# Tuning a minibinder against a Bacillales head decoration protein

The target, a head decoration protein from Bacillales: MNLNTRKDTVVSGKEILRDSVGLKTVTVTLDYTAFTAGIIPAGTSLIFDTTTKKTRPFDKTKDAASNEQVSLLFRDIRIDTNDVQAVGLVGGYVKESKCPAILPEFKAKAKMLDIR

The starting design, a minibinder of 93 residues: SHAMKRALRRVERLLRRFEKAGGSKKALKRLKRKLKRLVRRLKRRFRHNKRKQRLLDRIDHIIDNFDFNAESEEDMKEDADNKIALIENNINQ

The predicted pose of the binder on its target:
């Protein structure tokens, strides 16, 4: 077991934070049909889908006018053929460099997240 | 309210110790046992408080869903760490 590799590559939710001040989180249900099976990295941009009542990846085109809840995935999550409950970050101070690419459209909607 | 707050801090301390540990199956079984015992005691102590019962039921459900049958200890630890984050989210709301 390579603990050093795990420390460097398995990003916990705390790794995407610059600071724990102002941290606000919600529970989300990740819709497995909306993700490629495997690891969903911490910091993935998410949105609530009113049709499924579950959470899925943010989409630039589909979600441009949406007012639904956006969040960043708080921890790496393995997903396959079942929905997974996870923690979504909705407020706080984010290390953008530790997240997958975050679109300007997402940033515009994520008003309680300070993403830099 | 002070009593519940202190009890939930004990839950948080158990969770943090497990997060820092190597995450073995044996350690996760011990964590589950300790958490289940604590939650059972809290349910009895606060049996007449519906809000606290609903919170404790949510936490109890998460504890019951620890995946001891994951394909590897790494997968088991990742699942456990996610469930720990869910429990902490419930405590701090």

The target site consists mostly of strands, which carry Thr25 to Thr27, Ile39, Ile77, Arg78 and Val84 to Val87, with a loop contributing Phe74 to Asp76. The binder lays its fourth helix against this surface. All structures and binding changes described here are computed predictions, not experimental observations.

Each mutant is built on the best design so far, the running best, and compared with it.

## The acidic residues facing the target's arginines

The first mutation is binder Asp81 to Pro. The aspartate, in the fourth helix, rests against target Arg75 and forms a salt bridge with it. The change is predicted to destabilize binding, so the starting design stays. No reliable pose emerges for the mutant. Proline lacks the amide hydrogen that a helix uses for its internal bonding, so it probably distorts the binding helix.

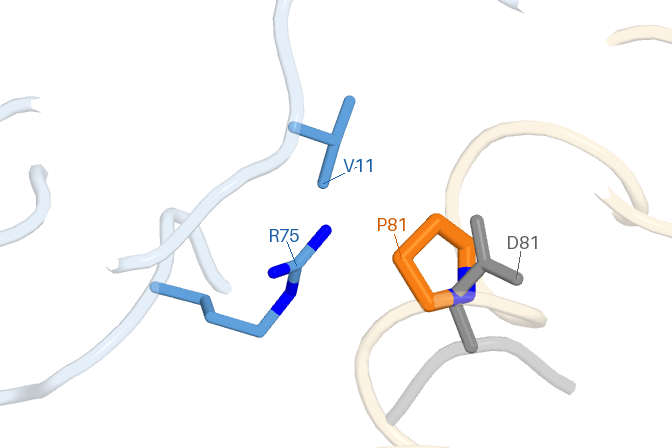
Binder Asp81 to Pro near target Val11 and Arg75, with the old side chain in gray, the new one in orange and target residues in blue. The close-ups each come from a single predicted structure, whose polar contacts are dashed; the discussion ignores those that don't recur across predictions.

Next comes binder Glu78 to Ala, which removes a salt bridge to target Arg78. Predicted recognition of the target improves, and this mutant becomes the running best. Ala78 makes no lasting contact, the binder shifts, and its Gln93 loses a hydrogen bond to the backbone of target Thr25. These losses do not explain the gain, though alanine's strong preference for helices may contribute.

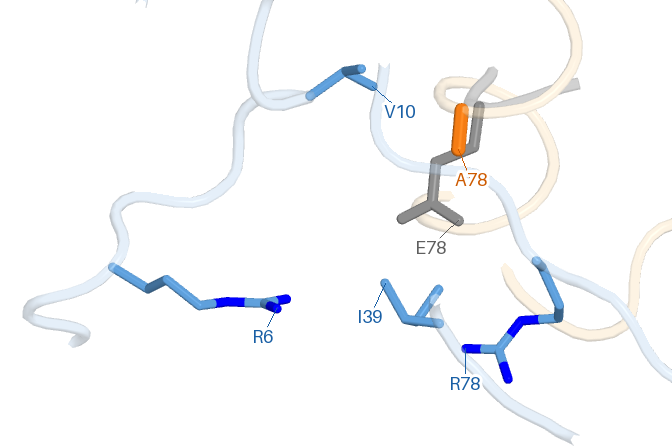
Binder Glu78 to Ala, with target Arg6, Val10, Ile39 and Arg78.

## The central strands and neighboring Arg78 of the target

Binder Leu86 to Tyr enlarges a side chain that lies across target Gln85, Ala86 and Val87. The expected effect is much weaker binding, and leucine stays. The mutant cannot be placed with confidence. A plausible reading is that the long, rigid aromatic ring does not fit where the helix meets the strand.

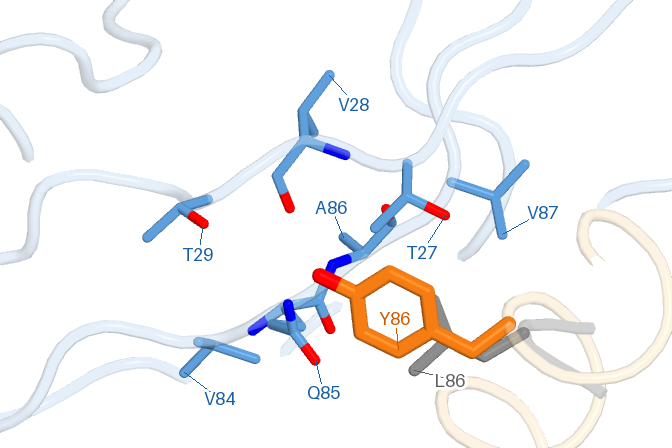
Binder Leu86 to Tyr, overlaid on the earlier pose, with target Thr27 to Thr29 and Val84 to Val87.

One helical turn back, binder Asn82 to Met replaces a residue that touches target Ile77 and hydrogen-bonds to the backbone of target Gln85. The computed verdict is strongly destabilizing for binding. No dependable bound arrangement is found. Methionine could offer nonpolar contact, but its side chain cannot reproduce the amide's hydrogen bonding, which may be what locates the helix.

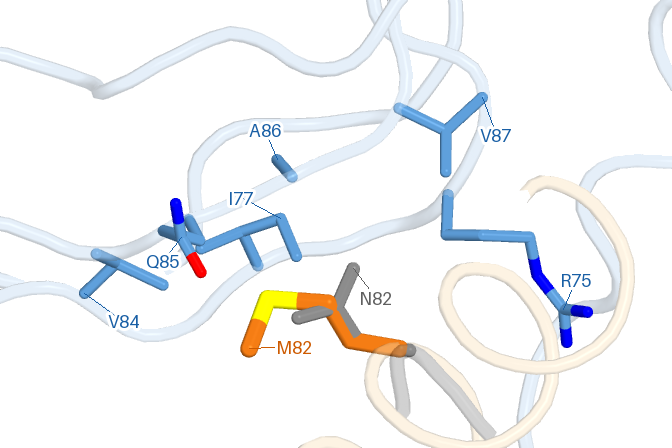
Binder Asn82 to Met, overlaid on the earlier pose, near target Ile77 and Gln85.

Binder Asp75 to Gly removes a side chain that leans on target Arg78 and pairs with its charge. Modelled recognition is poorer than in the running best. The binder moves, and glycine only grazes the arginine. Losing the salt bridge is a likely cost, and glycine's flexibility may also loosen this end of the helix.

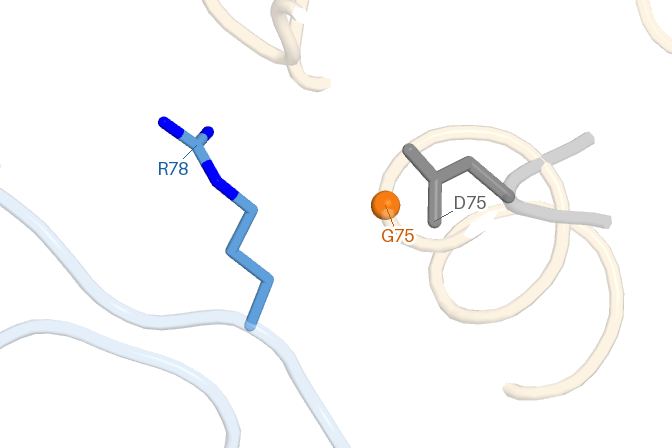
Binder Asp75 to Gly beside target Arg78.

Binder Asn82 to Asp keeps the shape that fits against target Ile77 and the Gln85 backbone, but exchanges an amide for a carboxylate. Binding is predicted to become far weaker. There is no trustworthy pose to inspect. Aspartate's side chain cannot donate a hydrogen bond, and its charge is costly to shield from water, so shape alone seems insufficient here.

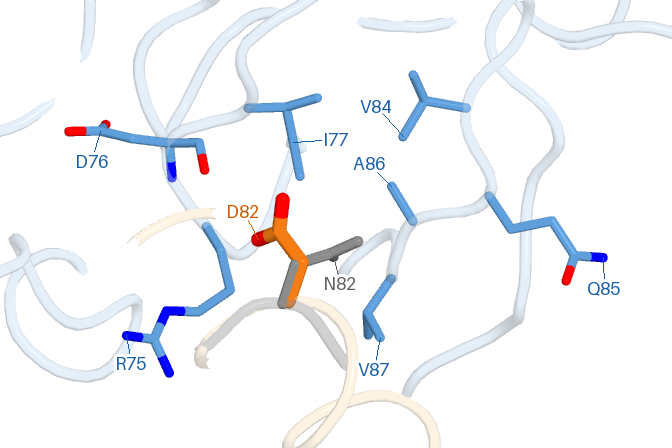
Binder Asn82 to Asp, superimposed on the earlier pose, near target Asp76, Ile77 and Gln85.

Binder Asn82 to Leu puts a nonpolar group of similar size in place of the amide that meets target Ile77 and Gln85. This is predicted to destabilize binding severely. The mutant's position on the target is uncertain. Whatever hydrophobic contact leucine might supply apparently cannot replace a hydrogen bond to the target backbone.

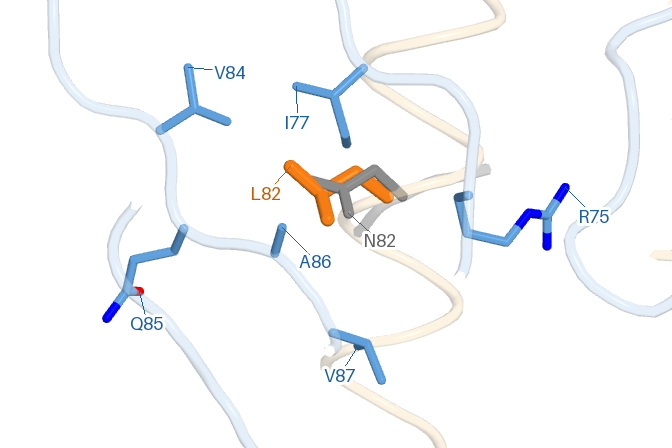
Binder Asn82 to Leu, overlaid on the earlier pose, with target Ile77 and Val84 to Val87.

Binder Asn82 to Thr offers a hydroxyl instead of the amide at the same contact with target Ile77 and Gln85. Computed recognition is far poorer than in the running best. Again, no convincing pose results. Threonine can donate a hydrogen bond, but its polar group sits closer to the helix and may not reach the target strand.

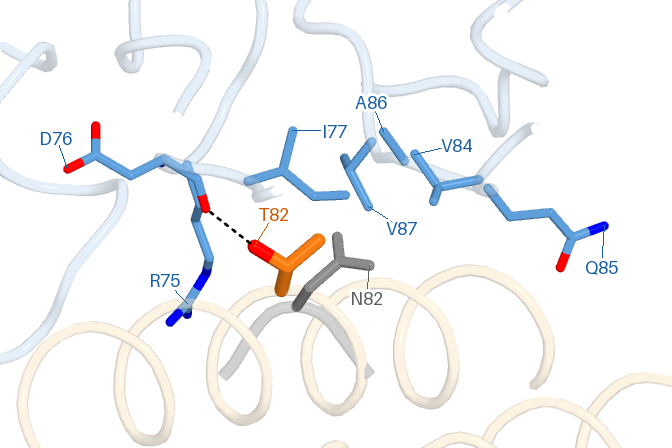
Binder Asn82 to Thr, with target Arg75 to Ile77 and Val84 to Val87.

Binder Asp75 to Glu adds one methylene to the acid that touches target Arg78 and forms a salt bridge with it. The expected effect is weaker binding, so aspartate is retained. Glutamate keeps both the packing and the salt bridge, leaving the loss unexplained by contacts. Its longer, more flexible chain may cost more to hold in place.

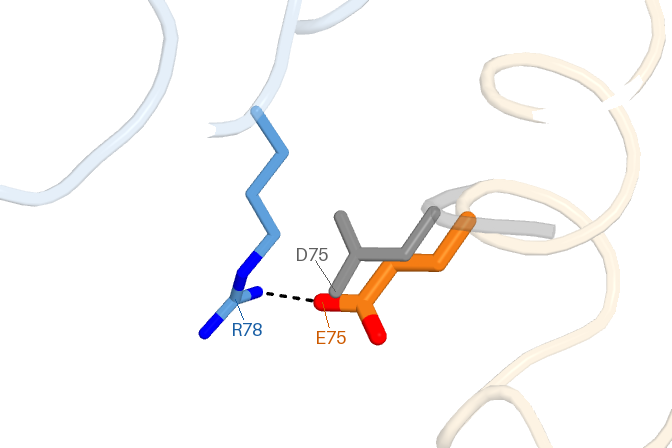
Binder Asp75 to Glu beside target Arg78.

Binder Asn82 to Tyr introduces an aromatic ring where the small amide contacts target Ile77 and the Gln85 backbone. The modelled verdict is heavily destabilizing for binding. The complex has no well-defined arrangement. Tyrosine carries a hydrogen-bond donor, but at the far end of a bulky ring, probably too far out to serve the same partner.

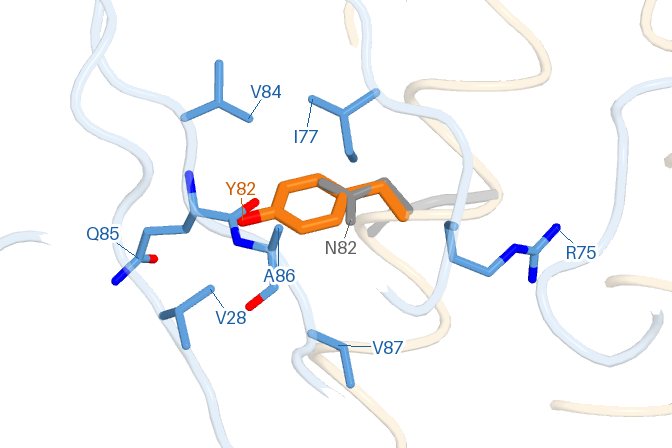
Binder Asn82 to Tyr, superimposed on the earlier pose, near target Val28, Ile77 and Gln85.

Binder Leu86 to Gln makes the side chain covering target Gln85, Ala86 and Val87 polar. Predicted recognition falls below that of the running best, which still carries only Glu78 to Ala. Glutamine touches the same residues and adds a hydrogen bond to the backbone of target Gln85, while binder Asn82 gains contact with target Ala86. More contacts need not mean a better design: the new bond may fail to repay the cost of stripping water from an amide.

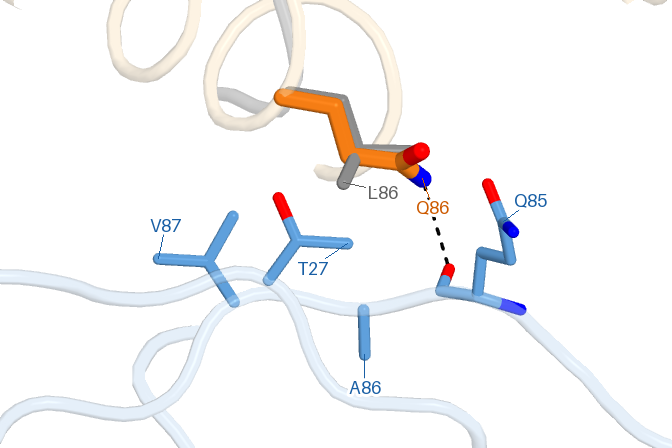
Binder Leu86 to Gln, with target Thr27, Gln85, Ala86 and Val87.

## The target strand from Thr25 to Thr27

Near the end of the fourth helix, binder Asn89 to Thr alters a residue that hydrogen-bonds to target Thr25 and Thr27 and rests against the former. Binding is predicted to get stronger, and the mutation joins the running best. In a shifted pose, Thr89 keeps the bond to target Thr25, gives up the one to Thr27, and packs against both Thr25 and Val26. Its pairing of a hydroxyl with a methyl group seems to suit this partly polar surface.

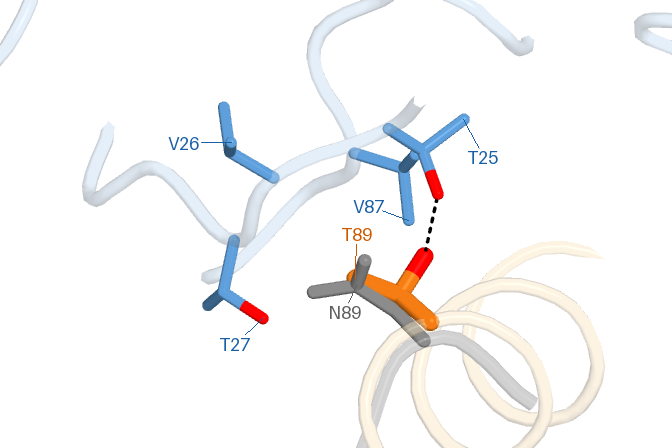
Binder Asn89 to Thr, with target Thr25, Val26, Thr27 and Val87.

Binder Thr89 to Ser removes just that methyl group from the residue now touching target Thr25 and Val26. The change is computed to destabilize binding, so threonine stays. Serine still hydrogen-bonds to target Thr25, but its packing moves to target Val87. The pose also changes, bringing binder Asp75 against target Arg78. Since both asparagine and serine bond to target Thr25, threonine's advantage plausibly comes from its fit against Val26 on that strand.

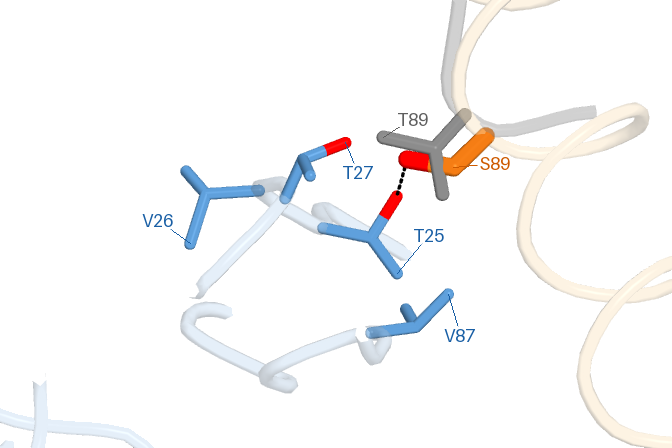
Binder Thr89 to Ser, with target Thr25 to Thr27 and Val87.

## Target Ile39 and the rim of the site

Binder Ala78 to Leu enlarges a residue that has no persistent contact with the target. Modelled recognition improves over the running best, and leucine is carried forward alongside binder Thr89. The binder repositions, and Leu78 lies against target Ile39. Alanine is probably too short to reach this hydrophobic partner, and the original glutamate too polar to suit it. A position that begins in a salt bridge can thus be better used for nonpolar packing.

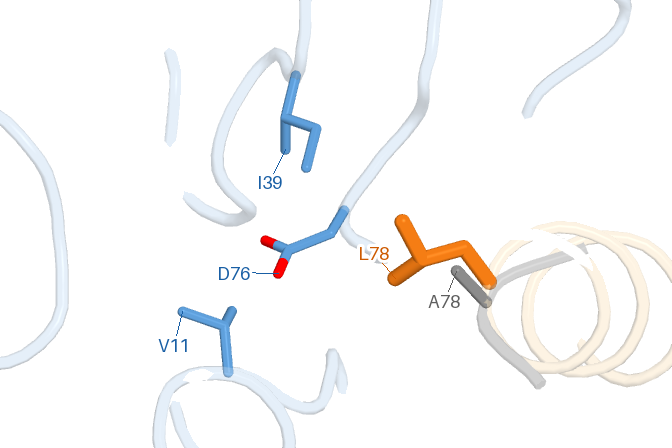
Binder Ala78 to Leu, with target Val11, Ile39 and Asp76.

Binder Glu88 to Val changes another fourth-helix residue that lacks a steady partner on the target. The expected binding is neither clearly stronger nor weaker, and the mutation is not kept. Valine finds no partner either, although the pose adjusts and binder Leu15 meets target Val10. Position 88 appears to lie outside the working face of the helix.

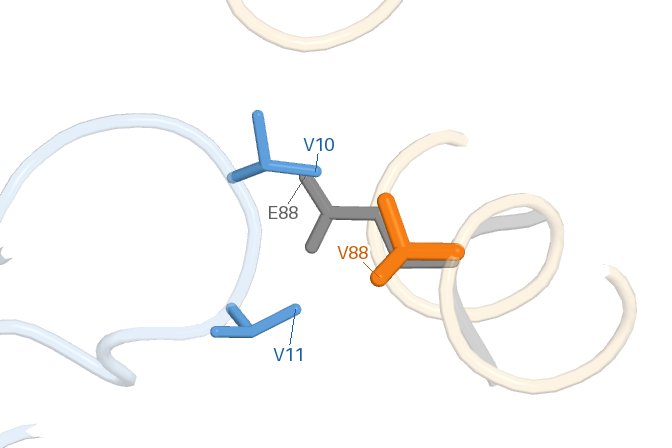
Binder Glu88 to Val, with the earlier binder overlaid on the new pose, near target Val10 and Val11.

In the first helix, binder Glu19 to Asp shortens an acid that forms a salt bridge with target Arg75. The predicted verdict is roughly neutral for binding, and glutamate remains. Aspartate loses the bridge and only brushes target Ser12. This suggests that the charge pair contributes little, as is common where water can compete for both partners.

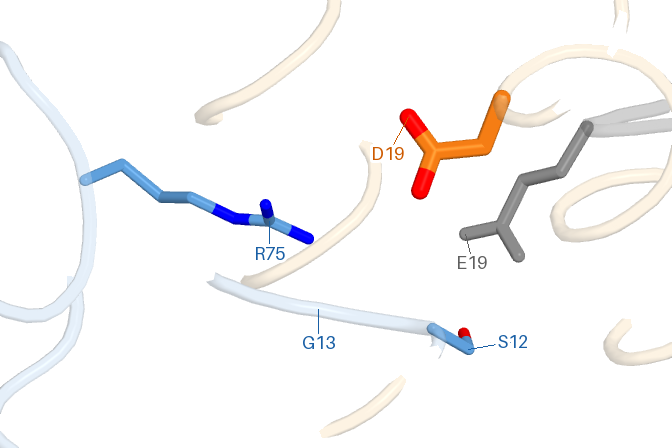
Binder Glu19 to Asp, with target Ser12, Gly13 and Arg75.

Binder Glu74 to Leu replaces a fourth-helix acid that pairs with target Arg6 in the starting design but has no stable contact in the running best. Computed recognition is about equal to that of the running best, which is left unchanged. Leucine makes only glancing contact with target Ile39, probably burying too little surface to matter.

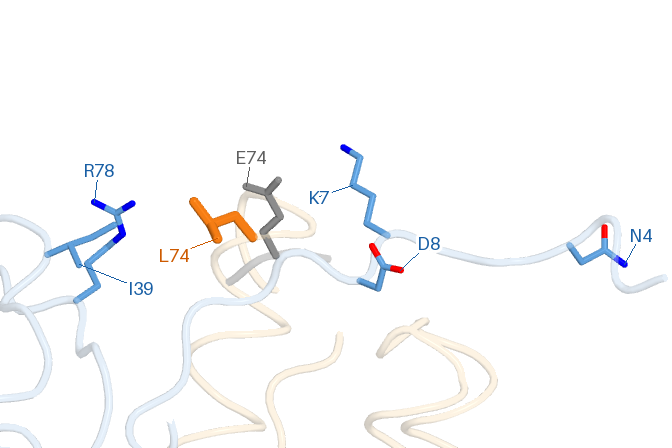
Binder Glu74 to Leu, with target Asn4, Lys7, Asp8, Ile39 and Arg78.

## The middle of the helix, opposite target Arg75 and Ile77

Binder Asn82 to Trp places the largest side chain where asparagine touches target Ile77 and bonds to the Gln85 backbone. The predicted effect is much weaker binding. Tryptophan lies against target Arg75 and Ile77, but the backbone hydrogen bond is gone, the binder is displaced, and its Leu86 loses contact with target Ala86. The ring seems to gain its own contacts at the expense of the helix's fit along the strand.

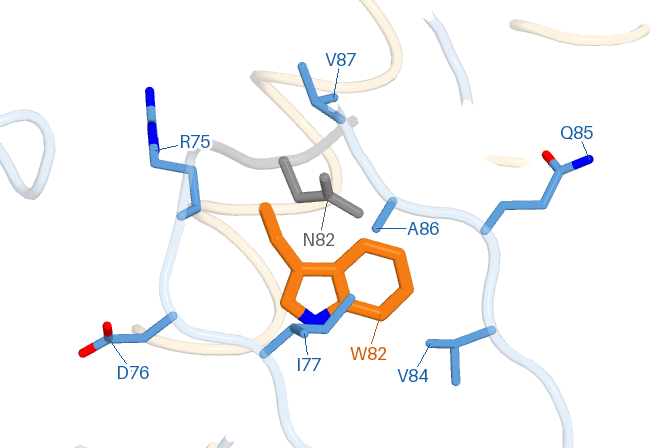
Binder Asn82 to Trp near target Arg75, Ile77, Gln85 and Ala86.

Binder Asp81 to Gln removes the charge from a residue that, in the running best, hydrogen-bonds to target Arg75 through its own backbone. The change is modelled as about neutral for binding, so aspartate stays. Glutamine preserves that bond and adds some packing against the arginine. The charge therefore seems dispensable here, consistent with proline's earlier penalty arising from its effect on the backbone.

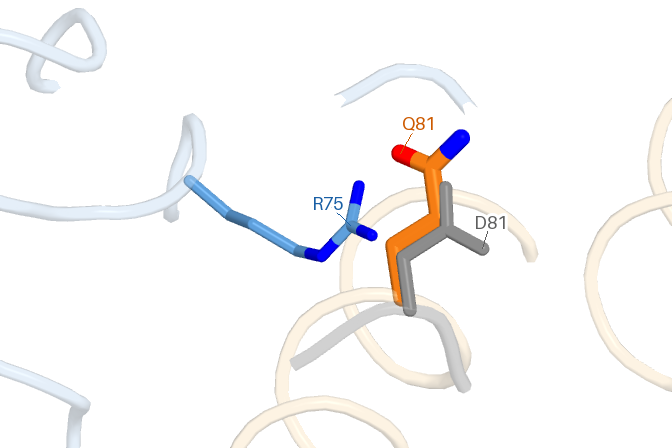
Binder Asp81 to Gln beside target Arg75.

## The interface as a whole

The overall best design carries binder Glu78 to Leu, reached by way of alanine, and Asn89 to Thr. It is predicted to bind far better than the starting design, and its interface is modelled with confidence.

Its sequence: SHAMKRALRRVERLLRRFEKAGGSKKALKRLKRKLKRLVRRLKRRFRHNKRKQRLLDRIDHIIDNFDFNAESEEDMKLDADNKIALIETNINQ

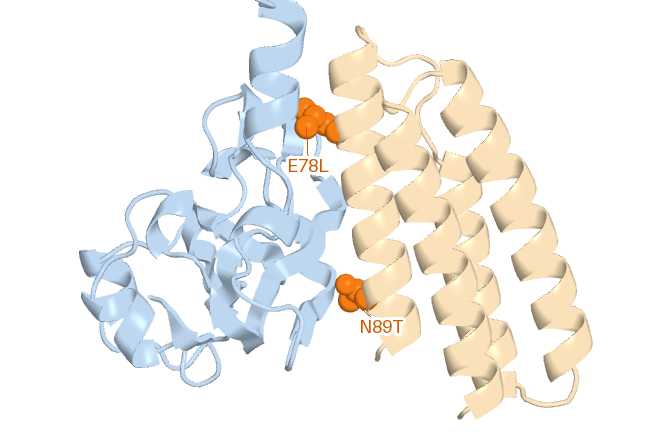
The whole final complex, with the target in pale blue, the binder in pale orange and the changed binder side chains, Leu78 and Thr89, as orange spheres.

The predictions favor a helix anchored by binder Asn82 and Leu86. Position 82 needs a small, neutral amide that fits against target Ile77 and bonds to the backbone of target Gln85, and every replacement tried fares far worse. Position 86 prefers a medium-sized aliphatic side chain over target Thr27 and Gln85 to Val87. Beside it, binder Ala85 nestles against target Phe74, Arg75 and Val87, although no mutant tests its importance.

On either side of this center, the favored binder residues are a hydrophobic Leu78 for target Ile39, a short acidic Asp75 for target Arg78, and Thr89, which combines a hydrogen bond to target Thr25 with packing on target Val26. Binder positions 19, 74 and 88 appear indifferent to the single replacements tried, and position 81 tolerates glutamine.

In the binder, the predictions argue against replacing Asn82, putting tyrosine or glutamine at 86, trimming Thr89 to serine, removing or lengthening the acid at 75, and introducing proline at 81. They reward side chains whose length and polarity match their patch of the target more consistently than they reward additional hydrogen bonds or salt bridges.